Changing a nanobody against a peptidyl-prolyl isomerase

The surface covered by the nanobody (VHH) in this study belongs to a eukaryotic peptidyl-prolyl cis-trans isomerase. It is made of strands, helical turns and loops, and it mixes hydrophobic side chains with polar and charged ones. All structures and binding effects described here were computed, and none was measured.

Target sequence: MSGQTTFSAAPAITNRQYSSQEGTPGPISYDFSNPIVFFDVNLGSQPMGRIKVQLFKDKLPRTAENFRQFCTGEYKVNGIPQGYKGCKFHRIIKDFMIQGGDFLRHNGTGSASIYGTTTFADESFEFPHEPFSVSMANSGPNTNGCQFFICCTSLPHLDRKHVVFGRVVEGFDVVRKIEHVPTDDNDKPYPFEVTIVECGEM

Starting nanobody sequence: QLQLVESGGGLVQAGGSLRLSCTASGSTSAMGWFRQGPGKEREFVAYIDVSDGNTYYADSVKGRFTISRDNAKNTLYLQMNSLKSEDTAVYYCAAFYWRGGNEYPVWGKGTRVTVSS

The predicted pose of the binder on its target:
Amino acid sequence: MSGQTTFSAAPAITNRQYSSQEGTPGPISYDFSNPIVFFDVNLGSQPMGRIKVQLFKDKLPRTAENFRQFCTGEYKVNGIPQGYKGCKFHRIIKDFMIQGGDFLRHNGTGSASIYGTTTFADESFEFPHEPFSVSMANSGPNTNGCQFFICCTSLPHLDRKHVVFGRVVEGFDVVRKIEHVPTDDNDKPYPFEVTIVECGEM
Amino acid sequence: QLQLVESGGGLVQAGGSLRLSCTASGSTSAMGWFRQGPGKEREFVAYIDVSDGNTYYADSVKGRFTISRDNAKNTLYLQMNSLKSEDTAVYYCAAFYWRGGNEYPVWGKGTRVTVSS
């Protein structure tokens, strides 16, 4: 049974499993209208603008709720919100994708979920990877956590390997600005970081 | 460092056929073709997953184009039949490969296809 081991065809992230701290989610929202979340993004100290993402909660309620709570800060460890506020886009590859969401280690090795586990199962593969799709980074089957990426082009080879759970609905120009930020030899923004300085639900 | 060498572009009459080739210098997880027409953004054409051989096509080319791969030569082919003027574009070979646990894209320099009426 291959469901308990990683596959060699792992997706576009480095995964070093890092157990989430024990945390307490907020109440699970059972409103299945598709919520909109936002990121206000800086390059260093310079504002780049706001990205709005619509989450497909009607089809992927577990994946969307996990992401939503990291945007709102409803997930807490020792009473302190843990999530995307202050998190970086740590891996940026022009003509490919922009990746972030590692609020634990800020380098692509961290993983957490609101479900009391470091990872959770692939919920659905029904949505394709198109430009501006928002998808879960992982390290093989059933390894979704907190890291995500935004597609900068069509990436159909990722279909059925990564869970697409949302789409950008505003701030397409901000995504393009992030895509073209200078990076070092490891695709990390340099000399300035790209930071989510504020995030939440609309 | 993965390199892609494309060939096979040219001028062809509407209704005609052309075959594009792309040779990869190393191992890949997927290979495919994108194209960019005049004044347009780069768009997906076709992909093949190297691990399972599954193929994927844009709706605009389905039934007319066939992607295939010669594993022994690390060579990707795009057979383009029933060509139309809207197929005029620079066609880019794309590949994805693993290094240090990350997937990276690589793009070819492109080969021009012109379909005359």

Each design was built from the running best and compared with it, and every change was in the nanobody. The first running best was the starting sequence, which could not be placed on the target with confidence.

Design 1 made the change D49S, and its predicted affinity was lower. Neither the aspartate nor the serine version had a reliable position on the target, so contacts could not explain the result. D49 stayed.

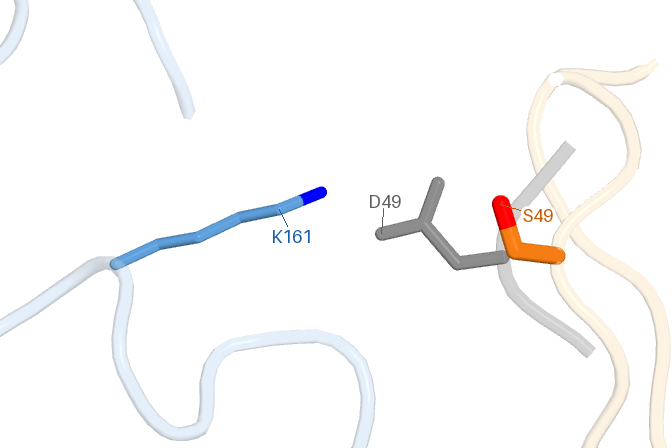
D49S near target K161, with the old side chain in gray, the new one in orange and the target in blue. Each close-up shows one of several predicted models, with close polar atoms joined by dashes; the description keeps to bonds found in a majority of the models.

Design 2, Y47E, outperformed the start in silico by a wide margin and became the running best. The nanobody now had a well-defined position, with E47 lying against target P156 and H157 in a helical turn and hydrogen bonding to both the backbone and side chain of H157. A carboxylate can accept hydrogen bonds from a backbone amide and a histidine ring together, which probably made it a better anchor than tyrosine.

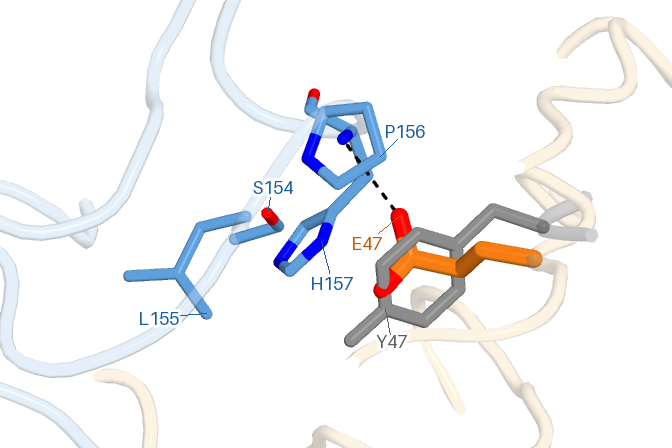
Y47E beside target S154, L155, P156 and H157.

In design 3, S29I+W98F was predicted to boost binding, and both changes were carried forward. I29 grazed target H157, where serine had made no lasting contact. W98 had rested on target F7, whereas the smaller F98 found no consistent partner. These contacts did not readily account for the gain, and neither change could be credited alone.

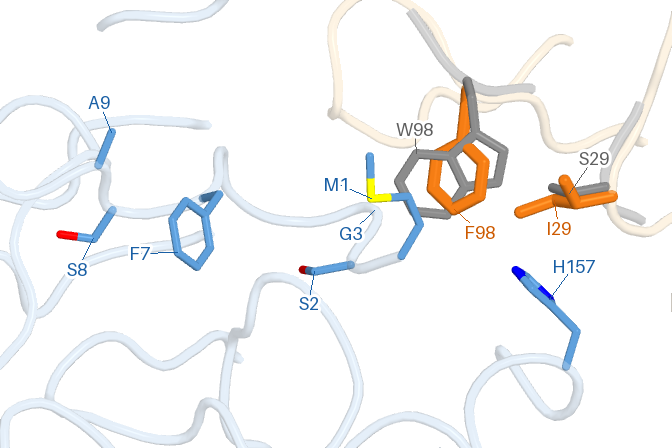
W98F and S29I with target residues including F7, S8, A9 and H157.

Predicted affinity was much lower for design 4, Y104M, so the tyrosine was kept. Y104 had packed against I93 on a target strand, and with methionine the nanobody lost its defined position. A broad, rigid ring may cover this hydrophobic side chain better than a flexible chain can.

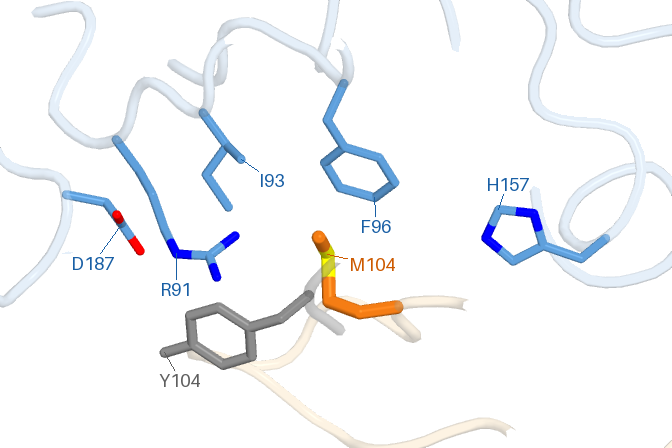
Y104M among target R91, I93, F96, H157 and D187.

Design 5, I29S+E47Y, was far inferior by the score and was dropped. S29 gave up the light touch on target H157. Y47 still lay against target P156 and H157, but it hydrogen bonded to the P156 backbone instead of to H157, and nanobody Y56 lost its contact with P156. Together with design 2, this suggested that packing at position 47 could not replace glutamate's bonding to the histidine.

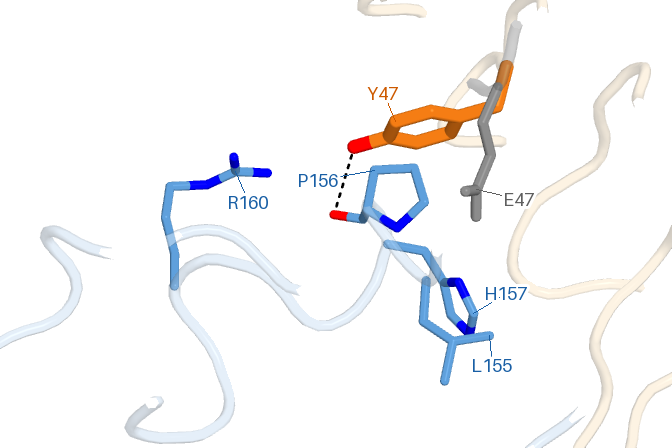
E47Y beside target L155, P156, H157 and R160.

D52L+E103D, design 6, underperformed badly in silico and was not kept. D52 had no persistent contact, but E103 had packed against target F96 and H157, hydrogen bonded to H157, and bonded through its own backbone to target R91. The variant could not be placed reliably. Aspartate keeps the charge but is one carbon shorter, so lost reach was a plausible cause, although the leucine may have contributed.

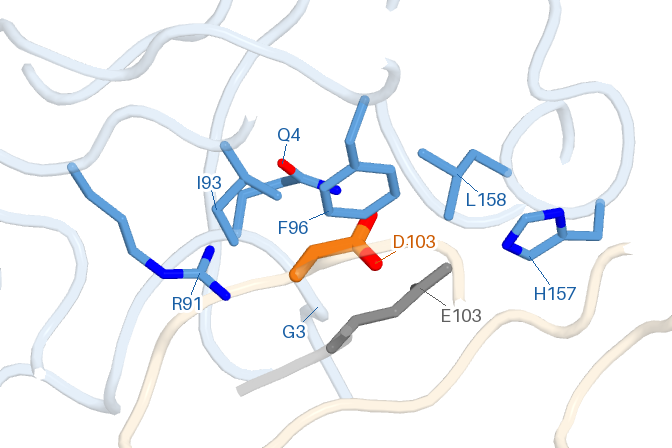
E103D, laid onto the earlier design's pose, with target residues including R91, I93, F96 and H157.

Design 7 combined T55I+R99K+N102Q and was superior by the score, becoming the running best. Positions 55 and 99 had no stable target contact before or after. N102 had touched only target R91, while Q102 also reached T6 and S8 in the target's N-terminal loop. Glutamine's extra length may have let it span these polar regions, though that change was not tested alone.

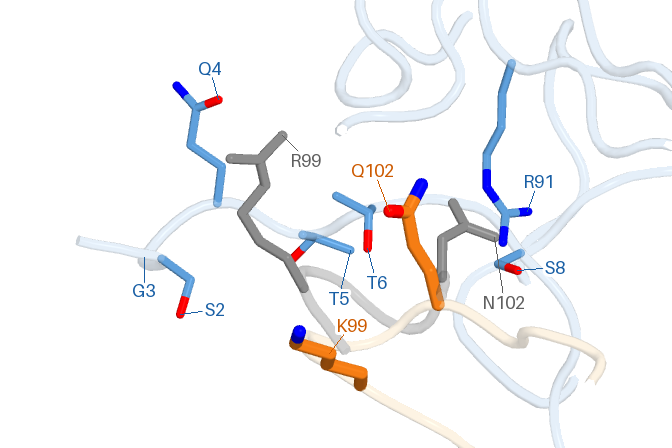
N102Q and R99K with target residues including Q4, T6, S8 and R91.

Y56M+F98S+E103S, design 8, was predicted to diminish binding greatly and was discarded. M56 preserved the tyrosine's contact with target P156. F98 had by now settled against target A10 and P11, which serine did not engage, and S103 retained only the backbone bond to target R91. The nanobody shifted, and its D49 came away from target H157. The small serines probably left too much surface uncovered.

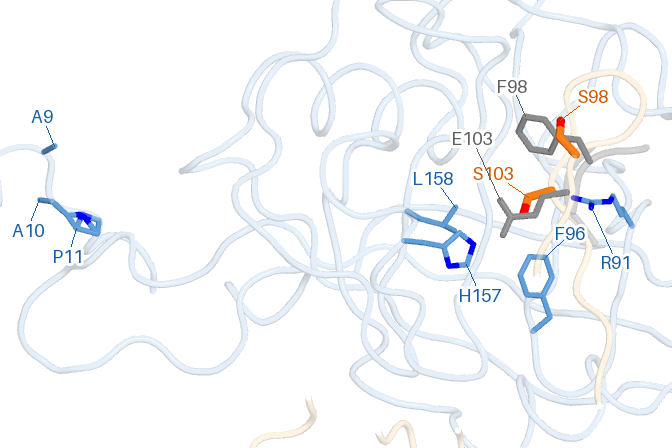
E103S and F98S with target residues including A10, P11, R91, F96 and H157.

Design 9, Q102N+E103L, had much lower predicted affinity, leaving design 7 as the running best. No dependable complex remained to show the contacts of Q102 with target T6, S8 and R91, or those of E103 around target H157. Leucine offers bulk but no side-chain hydrogen bond. Since earlier designs had been placed well with N102, leucine was the likelier cause.

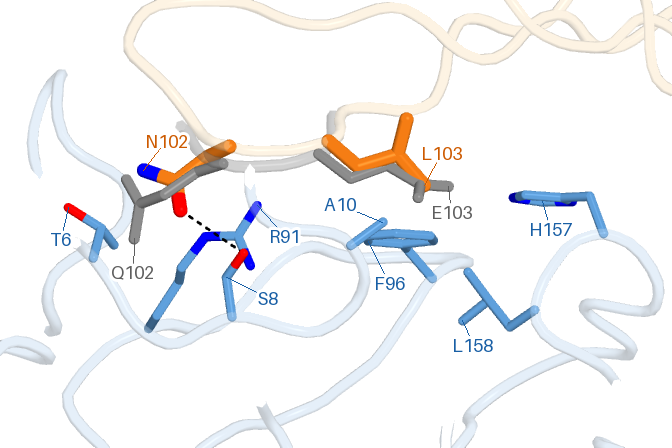
E103L and Q102N with target residues including T6, S8, R91, F96 and H157.

With E47T+F98D+E103Y, design 10 was far inferior by the score and was set aside. It removed the glutamates that hydrogen bonded to target H157 and put a charge where F98 had met the nonpolar target A10 and P11. Any of these could explain why the nanobody no longer found a clear position.

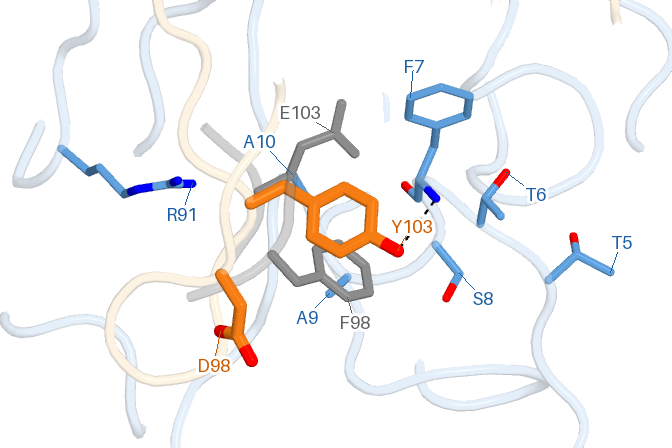
E103Y and F98D with target T5 through A10 and R91.

Design 11, Y56L+G101R, underperformed in silico and was not retained. Leucine still packed against target P156. G101 had brushed target T6 and S8, whereas R101 brushed Q4 and the nanobody moved. A bulky arginine may have fitted poorly beside this loop, but losing the ring at position 56 could also have mattered.

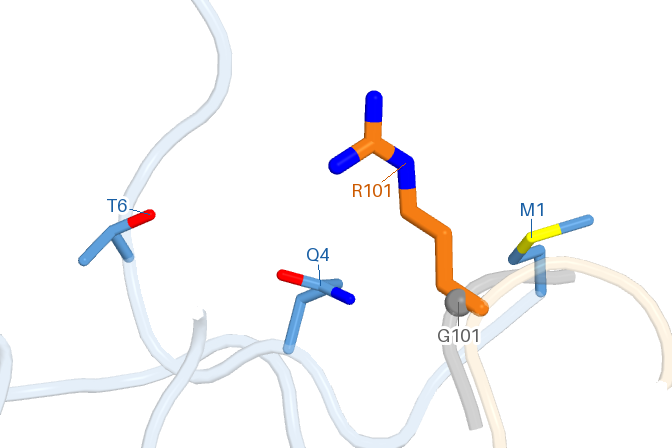
G101R near target M1, Q4 and T6.

N54D, design 12, left predicted affinity about the same, and the running best stood. Asparagine had made no lasting contact, while aspartate formed a salt bridge with target R160 as the nanobody shifted. Surface salt bridges often gain little because both charges must shed water, which may have applied here.

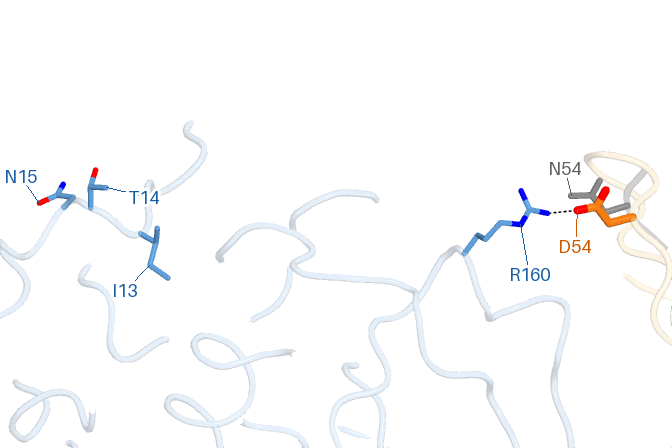
N54D near target I13, T14, N15 and R160.

In design 13, D52T+E103T was predicted to diminish binding sharply, and neither change was kept. Position 52 had no steady partner in either form. T103 held the backbone bond to target R91 but lost the contacts with target F96 and H157. The nanobody shifted and its Q102 gained a hydrogen bond to R91, apparently too little to offset the missing glutamate side chain.

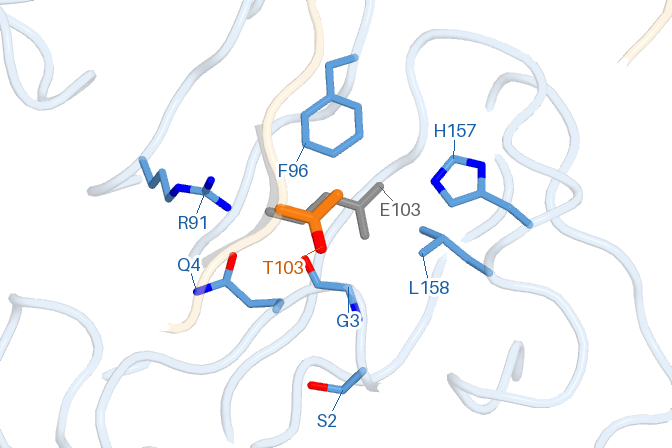
E103T with target residues including R91, F96, H157 and L158.

Design 14, D52E+N54D+F98Y, was roughly level by the score and did not replace the running best. E52 and D54 each formed a salt bridge with target R160 from previously idle positions. Y98 only skimmed target A10, where phenylalanine had packed against A10 and P11. Gains and losses may have cancelled, or each may have been small.

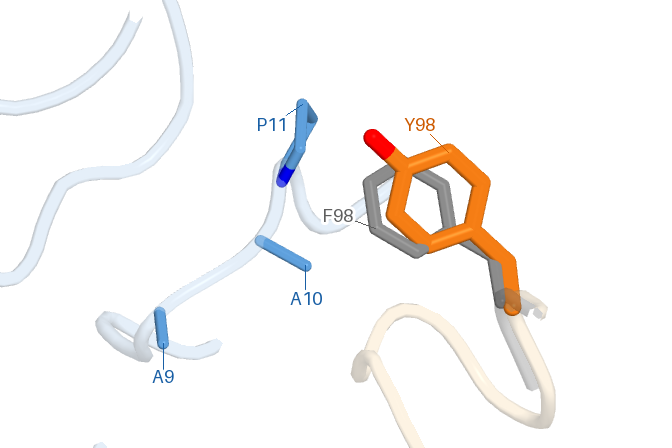
F98Y beside target A9, A10 and P11.

Design 15, Q102Y+E103T, underperformed heavily in silico and was rejected. It replaced the glutamine spanning target T6, S8 and R91 and the glutamate bonded to target H157, and it could not be placed with confidence. T103 had still allowed a defined position in design 13, so the bulky tyrosine may have added to the damage.

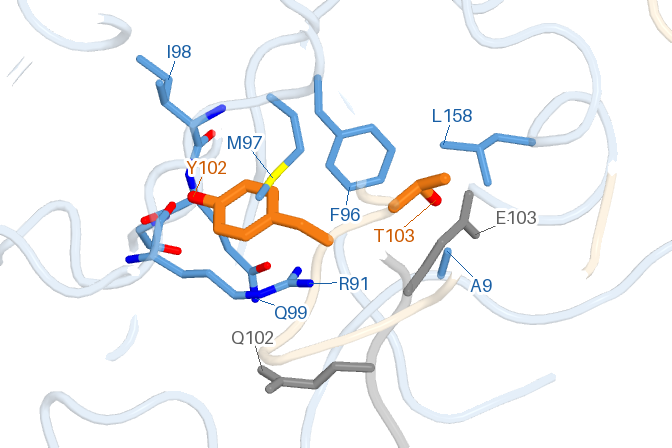
E103T and Q102Y, laid onto the earlier design's pose, with target residues including A9, R91, F96 and L158.

The best overall was design 7, carrying S29I+Y47E+T55I+W98F+R99K+N102Q. Its predicted affinity was far higher than that of the start, and its interface was modelled with confidence.

Final nanobody sequence: QLQLVESGGGLVQAGGSLRLSCTASGSTIAMGWFRQGPGKEREFVAEIDVSDGNIYYADSVKGRFTISRDNAKNTLYLQMNSLKSEDTAVYYCAAFYFKGGQEYPVWGKGTRVTVSS

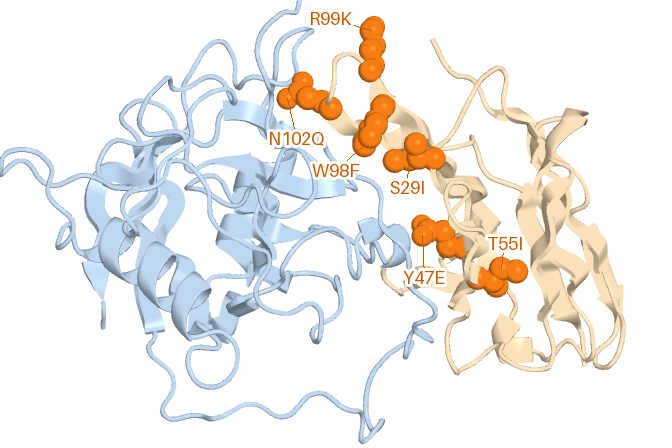
The whole final complex, with the target in pale blue, the nanobody in pale orange and the side chains that differ from the start as orange spheres.

The predictions favor a binder that surrounds target H157, with glutamates at nanobody positions 47 and 103 both packing against it and hydrogen bonding to it. The case for E47 rests on an isolated change. E103 was never changed alone, but every design replacing it fared far worse, even with aspartate. Nanobody D49, which touched H157 and formed a salt bridge with target K161, is also favored over serine.

Around this center, the favored design covered hydrophobic surface with rings. Nanobody Y104 and P105 lay on target I93, nanobody F96 on target F96 and L155, and nanobody F44 and Y56 on target P156, though only Y104 was tested alone. Phenylalanine at 98 and glutamine at 102 appeared to suit the target's N-terminal loop, on evidence from combined changes. Salt bridges to target R160 brought no clear predicted gain. Above all, the predictions advise against giving up either glutamate or trading the ring at 104 for a flexible chain such as methionine.